# Minibinder edits against a RelE/ParE family toxin

The target is a bacterial toxin of the RelE/ParE family, part of a type II toxin-antitoxin system. The sequence used may cover only one domain of the protein.

Target sequence: MPSKKVGLHEAAFAEAQAAYDWYATRNPAAAAAFIDELDHAIEQIGMFPDTGPSHLSGTRRYVMRRFPFTVIYRERERTIEIVAVAHARRRPGYWKERLKH

The starting design, a 92-residue minibinder: MSEEERIEKAKEEGIEKLDEALEKYDDPEYVKILKRLKEMVEEVEDEDEVDDALDEFEDTMVEIYGDEENEGLGMALMQVYLSMVAQYYENR

Backbone model:
Amino acid sequence: MPSKKVGLHEAAFAEAQAAYDWYATRNPAAAAAFIDELDHAIEQIGMFPDTGPSHLSGTRRYVMRRFPFTVIYRERERTIEIVAVAHARRRPGYWKERLKH
Amino acid sequence: MSEEERIEKAKEEGIEKLDEALEKYDDPEYVKILKRLKEMVEEVEDEDEVDDALDEFEDTMVEIYGDEENEGLGMALMQVYLSMVAQYYENR
């Protein structure tokens, strides 16, 4: 199957950057691994968007294996939008306002 | 569910899984880490202390990351962490 183009909502990009920065000041190997796993998640989401478990408000999720983050995404007409890179301790659905585009 | 009930469920779950890990590992450094985290969980009394314990799990997982010998311990700590998060944050 052809993969769909995946884009990040600006707030999701900011969340990924903040997580990377947190890891980078503590353990550069963990920071690199976080980015590698995020890139892998984005690739899987683009190739197999329907395989992620359904989540709130018509979104789906991809749970990262080694880091306490979940990638929240939704399918748009021709693209996939990552709406959040959500830390496990965030309130479920805090990103719902991002769906109003 | 009250905050006190969520705290007690998170502590119970965390201690149970830490005890399971202590049965599995006999490396002295791993046992030292697991016992330290267990003591911290046992002493939790309020929301700030739940977050302090969860922060210590995260810090420890990050600290040991990258050593192949620690991969099993890192995954065990993640499982404890996510189980405690589920009990405390998903039941609020």

The site combines a helical patch of the target (Trp22, Tyr23, Arg26, Ala29, Ala30 and Ala33, with Asn27 in a loop), the stretch from Val63 to Pro68, and the segment from His87 to Arg89. The binder faces it with helices 3 and 4 and the loop between them.

Every structure and effect on binding described here comes from computational prediction, and none has been measured. Each mutant is built on the running best, initially the starting design, and compared with it.

## The rim near the target's Arg89

The first mutant changes aspartate 55 to tyrosine in helix 3 and arginine 92 to valine at the binder's C-terminus, and it is a much poorer predicted binder. Asp55 forms a salt bridge with the target's Arg89, whereas the tyrosine lies against Trp22 and hydrogen bonds to Arg26. Val92 removes a like-charge approach to the target's Arg91 but makes no lasting contact. The binder's Asp51 also loses its backbone hydrogen bond to Arg89. The new contacts seem not to repay the loosened hold on Arg89, though either edit could be responsible.

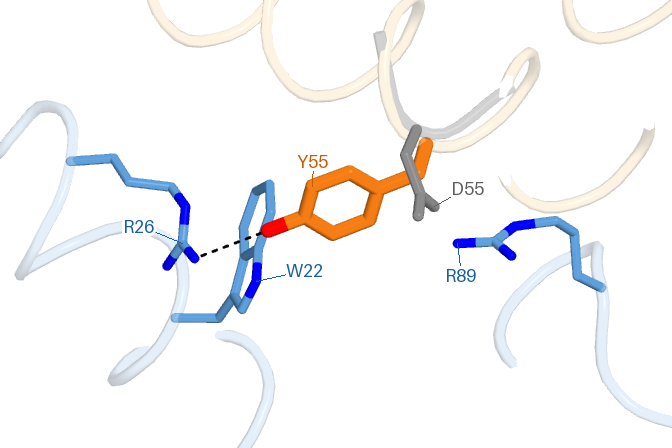
Aspartate 55 to tyrosine beside Trp22, Arg26 and Arg89, with the old side chain gray, the new one orange and target residues blue. These views use one predicted model apiece and draw its polar contacts as dashes; a bond that most other predictions lack is treated as absent in the text.

## Helix 4 and the loop around Pro68

Methionine 78 to asparagine and valine 80 to isoleucine, both in helix 4, are together favored by the calculation. Met78 rests against the target's Arg66, Phe67 and Pro68. Asn78 lies along Arg65, Arg66 and Phe67 and hydrogen bonds to the backbone of Met64, Arg65 and Phe67, as a small amide is well suited to do. The binder's Leu82 now reaches Pro68. Position 80 has no persistent target contact in either form, so the asparagine is the likelier contributor, although the edits are not separated. Both carry forward into the running best.

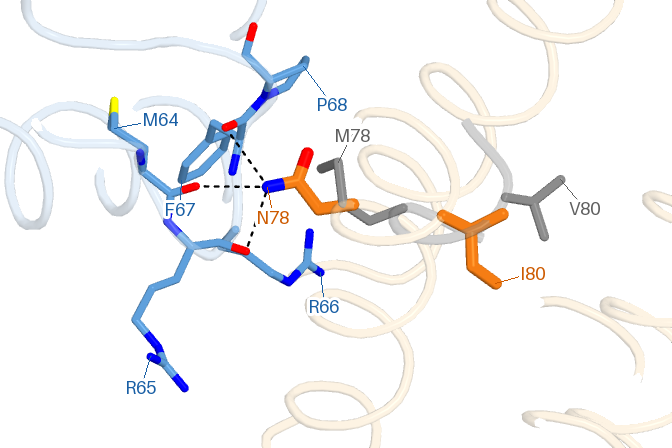
The mutant with methionine 78 to asparagine and valine 80 to isoleucine, shown with the target's Met64 through Pro68.

Further along helix 4, tyrosine 81 to aspartate has a strongly negative predicted effect. The tyrosine covers the target's Pro68 and hydrogen bonds to Arg89, while the aspartate only grazes Pro68. Beyond losing those contacts, the edit may put an unwelcome negative charge near the binder's own Glu58.

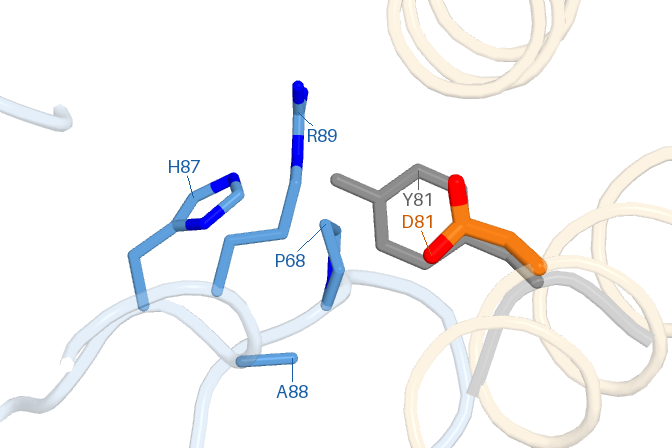
Tyrosine 81 to aspartate, with the target's Pro68, His87, Ala88 and Arg89.

## The binder's Asp55 and C-terminus

Aspartate 55 to glutamine, paired with arginine 92 to threonine, is predicted to be very damaging. Gln55 still hydrogen bonds to the target's Arg89 but cannot form a salt bridge, and Thr92 sits clear of the target. Both mutants that neutralize position 55 fare badly, which suggests that its charge matters. Both also remove the binder's Arg92, however, so a role for that residue remains possible.

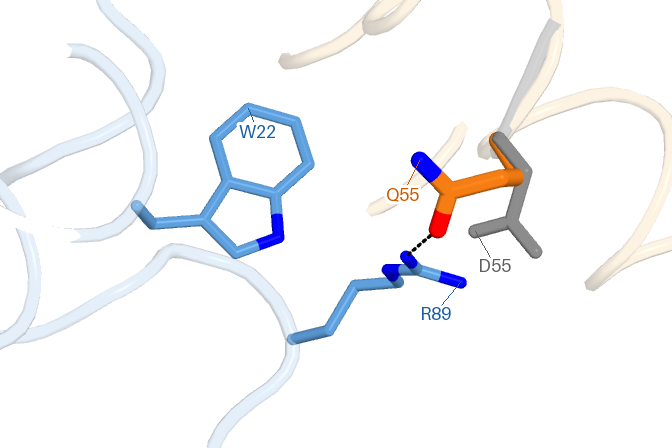
Aspartate 55 to glutamine, with the target's Trp22 and Arg89.

## The connecting loop and helix 3

Changing tyrosine 65 to alanine in the connecting loop, along with glycine 74 to tyrosine in helix 4, gives a poorer predicted binder. Tyr65 spans the target's Ala30, Ala33, Arg66 and Phe67. Alanine keeps the backbone hydrogen bond to Asn27 but reaches only Ala30 of that group. Where Gly74 hardly meets Arg66, Tyr74 leans on it and bonds to its backbone, while the binder's Asn78 loses its bond to Met64. An underfilled hydrophobic patch is a plausible cause, as is crowding by the new ring.

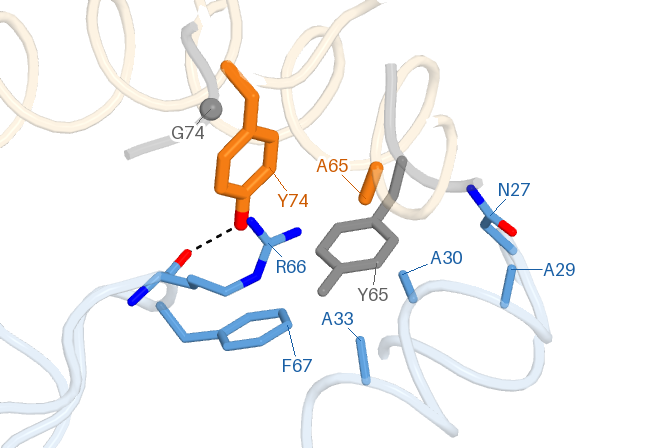
Tyrosine 65 to alanine and glycine 74 to tyrosine, with the target's Asn27, Ala29, Ala30, Ala33, Arg66 and Phe67.

In helix 3, aspartate 51 to tyrosine with glutamate 58 to phenylalanine is heavily disfavored by the calculation. Both acids form salt bridges with the target's Arg89. Asp51 also makes a backbone hydrogen bond to it, and Glu58 bonds to His87 and touches Pro68. The rings offer only nonpolar contact, Tyr51 with Arg89 and Phe58 with Trp22, Tyr23 and Pro68. That appears a poor exchange beside a positively charged side chain.

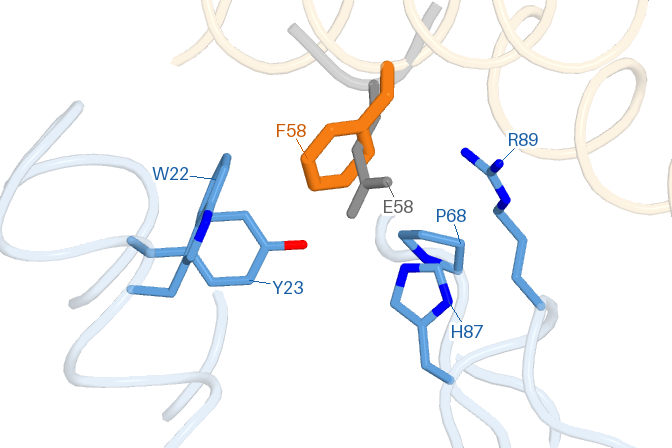
Glutamate 58 to phenylalanine among the target's Trp22, Tyr23, Pro68, His87 and Arg89.

Methionine 61 to phenylalanine, one turn along helix 3, makes a far poorer predicted binder. The backbone hydrogen bond between Met61 and the target's Arg66 disappears, and the ring settles against Pro68. The binder's Glu58 loses touch with Pro68, Met75 with Arg65, and Asn78 with the Met64 backbone. A rigid ring here may push its neighbors off the target loop.

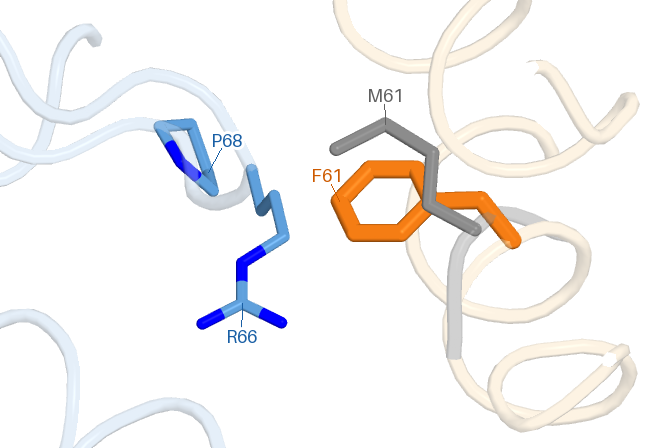
Methionine 61 to phenylalanine, with the target's Arg66 and Pro68.

## The contacts around the target's Pro68 and Arg89

Isoleucine 64 to leucine in helix 3, combined with tyrosine 81 to serine in helix 4, is predicted to be tolerated, and the running best stands. Ile64 only brushes the target's Arg66, and neither new side chain holds a target contact. Tyr81's contacts with Pro68 and Arg89 are lost, while the binder's Glu58 gains a hydrogen bond to Tyr23. Unless Leu64 compensates, the ring is dispensable, and the earlier aspartate probably suffers more from its charge than from its small size.

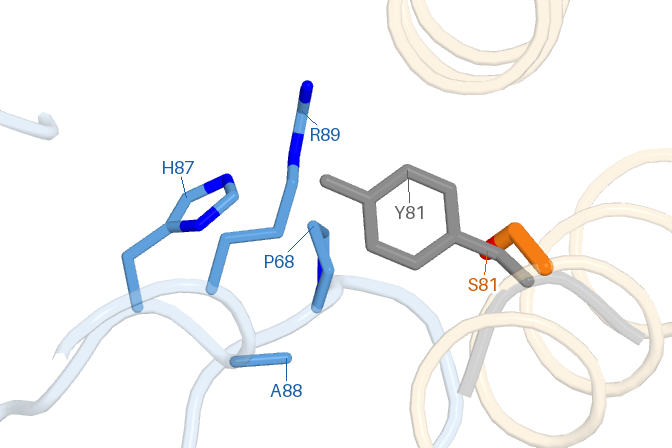
Tyrosine 81 to serine, with the target's Pro68, His87, Ala88 and Arg89.

The predicted effect of leucine 82 to asparagine, in helix 4, is neutral, and the edit is not kept. Leucine sits against the target's Pro68, whereas asparagine only skims Val63, Pro68 and Ala88. This hydrophobic contact seems to contribute little.

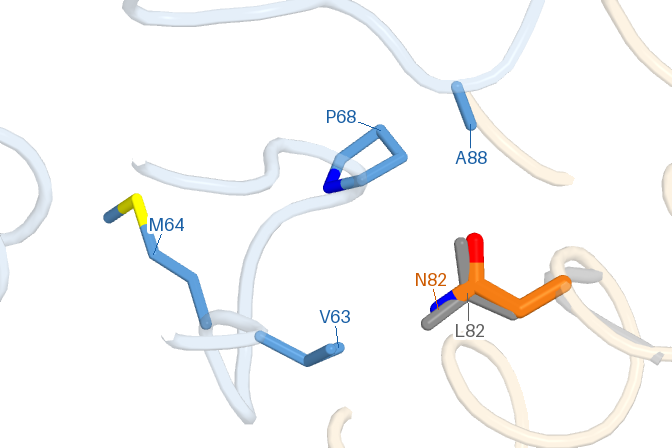
Leucine 82 to asparagine near the target's Val63, Met64, Pro68 and Ala88.

Leucine 54 to tryptophan, in helix 3, is disfavored by the calculation. Both side chains lie against the target's Arg89, but with tryptophan that arginine loses its salt bridge to the binder's Glu58 and its hydrogen bond to Tyr81. The differently shaped side chain may shift the arginine away from its polar partners.

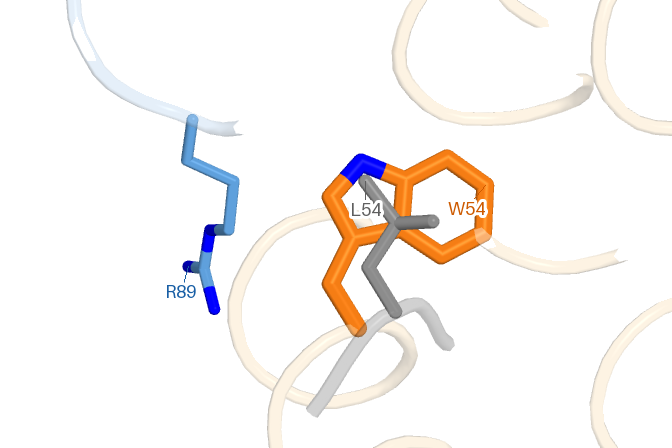
Leucine 54 to tryptophan beside the target's Arg89.

Asparagine 78 to histidine, in helix 4, leaves predicted binding about the same, so asparagine stays. Histidine keeps the hydrogen bond to the target's Arg65 backbone and the contact with Arg66 and Phe67, but drops the bonds to Met64 and Phe67. A polar side chain that engages this backbone may be enough, without asparagine's full network.

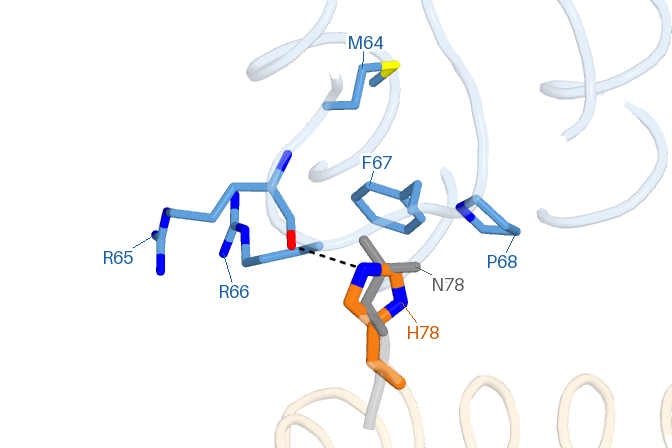
Asparagine 78 to histidine along the target's Met64 through Pro68.

## Helix 3 between the target's Arg89 and Trp22

Leucine 54 to isoleucine is predicted to be damaging. The isomer still contacts the target's Arg89, and the binder's Tyr89 gains a hydrogen bond to it, but Glu58 loses its salt bridge and its contact with Pro68. Tryptophan at 54 costs the same salt bridge, which suggests that leucine's particular shape keeps Arg89 and Glu58 aligned.

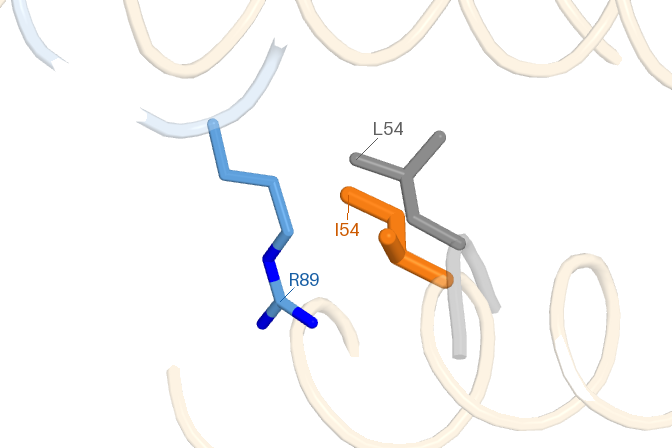
Leucine 54 to isoleucine beside the target's Arg89.

For glutamate 58 to asparagine together with methionine 61 to glutamate, the predicted effect is sharply negative. The shorter, neutral Asn58 scarcely reaches the target's Pro68, His87 and Arg89. Glu61 keeps the backbone hydrogen bond to Arg66 but forms no replacement salt bridge. The loss of Glu58's polar contacts is a likely cause, though the edit at 61 may add to it.

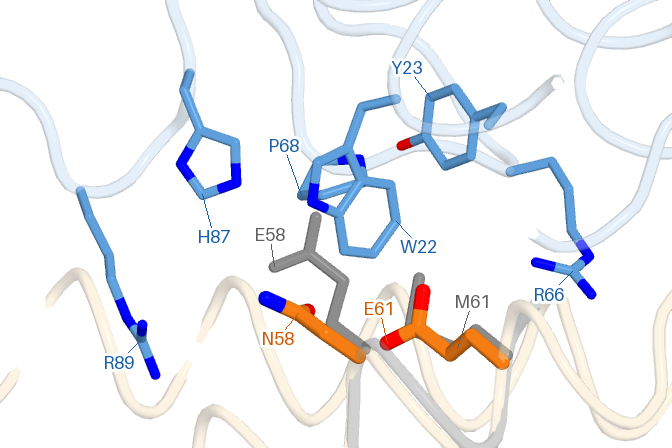
Glutamate 58 to asparagine and methionine 61 to glutamate, with the target's Trp22, Tyr23, Arg66, Pro68, His87 and Arg89.

On its own, glutamate 58 to tyrosine yields a much poorer predicted binder. The ring touches the target's Trp22, Tyr23, Pro68 and His87 and hydrogen bonds to Tyr23, but the salt bridge to Arg89 and the bond to His87 are gone. The binder's Met75 and Asn78 also lose contact with Arg65. This single edit shows that the calculation prefers glutamate here, probably for its charge and reach, even over a residue with broader contact.

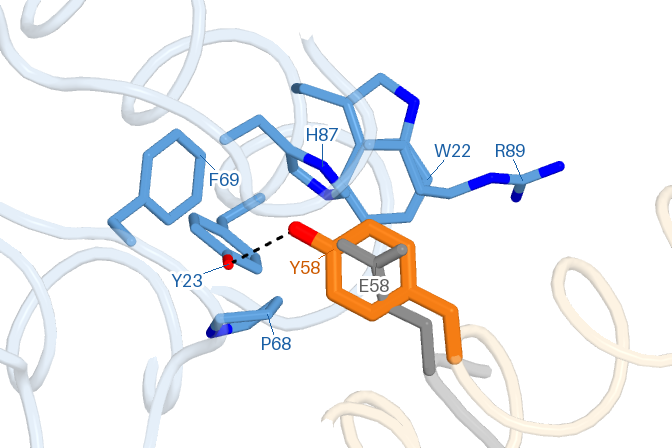
Glutamate 58 to tyrosine among the target's Trp22, Tyr23, Pro68, Phe69, His87 and Arg89.

Glutamate 58 to tyrosine with glutamate 63 to leucine, also in helix 3, is strongly disfavored by the calculation. Tyr58 makes the same contacts as before, and position 63 only grazes the target's Asn27 with either side chain. The tyrosine is probably enough to explain the result.

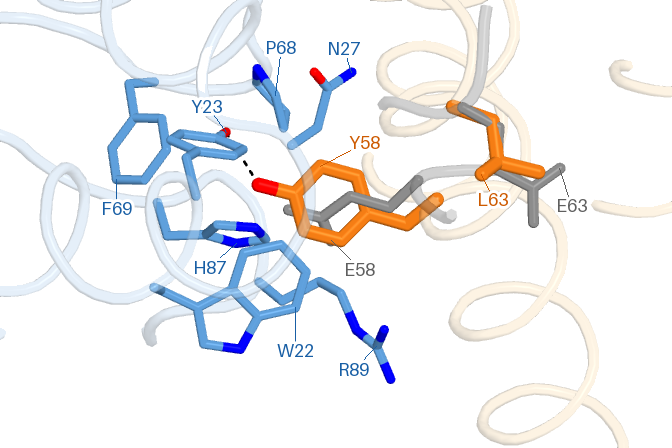
Glutamate 58 to tyrosine and glutamate 63 to leucine, with the target's Trp22, Tyr23, Asn27, Pro68, Phe69, His87 and Arg89.

## The target's alanine patch

Tyrosine 65 to phenylalanine, in the connecting loop, is predicted to be advantageous. The residue keeps its backbone hydrogen bond to the target's Asn27 and its contacts with Ala30, Ala33, Arg66 and Phe67, and it adds Ala29. The tyrosine hydroxyl has no hydrogen-bond partner on the target, so a wholly nonpolar ring probably suits this patch better. The edit joins the running best.

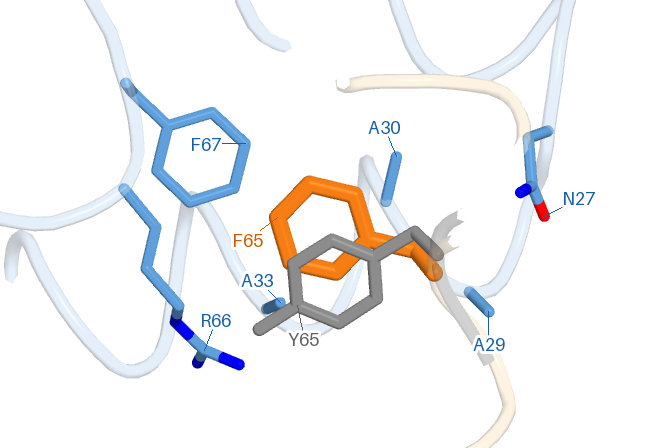
Tyrosine 65 to phenylalanine against the target's Asn27, Ala29, Ala30, Ala33, Arg66 and Phe67.

Valine 62 to alanine in helix 3, with phenylalanine 65 to leucine, is predicted to be tolerated without gain, and neither edit is kept. Like valine, Ala62 touches the target's Trp22 and Tyr23 and makes a backbone hydrogen bond to Asn27. Leu65 gives up Ala29 and Ala33 but retains Ala30, Arg66, Phe67 and the Asn27 bond, and the binder's Glu63 adds a backbone bond to Asn27. Position 65 seems to need hydrophobic bulk more than aromaticity.

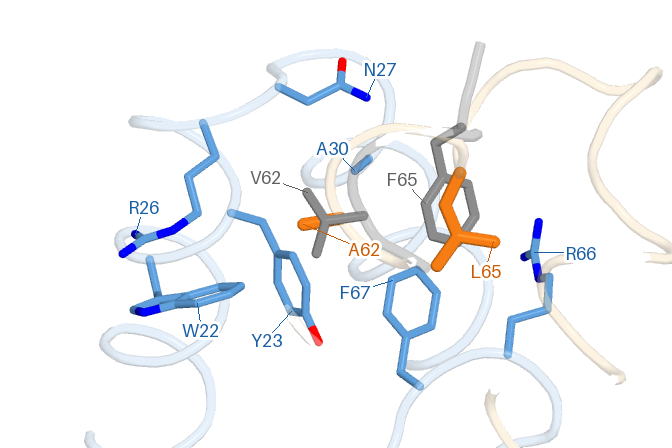
Phenylalanine 65 to leucine and valine 62 to alanine, with the target's Trp22, Tyr23, Arg26, Asn27, Ala30, Arg66 and Phe67.

## The resulting interface

The best design overall carries methionine 78 to asparagine, valine 80 to isoleucine and tyrosine 65 to phenylalanine. It is a far better predicted binder than the start, and its interface is modelled with confidence.

Final sequence: MSEEERIEKAKEEGIEKLDEALEKYDDPEYVKILKRLKEMVEEVEDEDEVDDALDEFEDTMVEIFGDEENEGLGMALNQIYLSMVAQYYENR

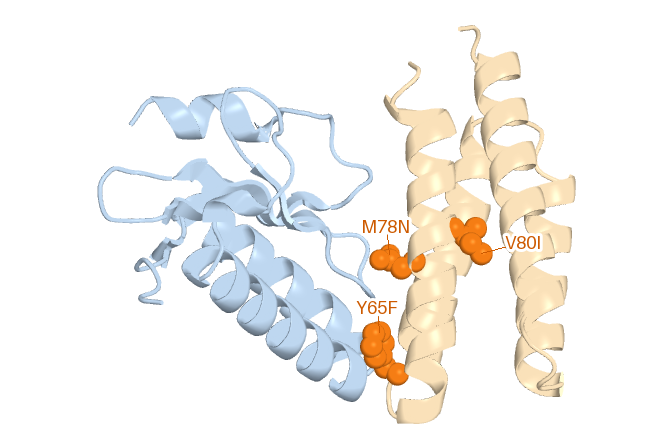
The final complex, with the target pale blue, the binder pale orange and the side chains that differ from the start as orange spheres.

## What this target wants from a binder

The predictions favor acidic side chains around the target's Arg89, supplied by the binder's Asp51, Asp55 and Glu58, with Leu54 alongside. The evidence is firmest for Glu58, since the other acids are replaced only in paired edits. They also favor a sizable nonpolar residue at binder position 65, such as phenylalanine, over the target's alanines and Phe67. At position 78, asparagine or histidine suits the backbone of the target's Met64 to Phe67 loop.

Binder positions 62, 64 and 82 appear more forgiving, and 81 accepts serine in the pairing tried. The predictions argue against trading the acids near Arg89 for aromatic or neutral residues, reshaping Leu54, placing phenylalanine at 61 and putting aspartate at 81.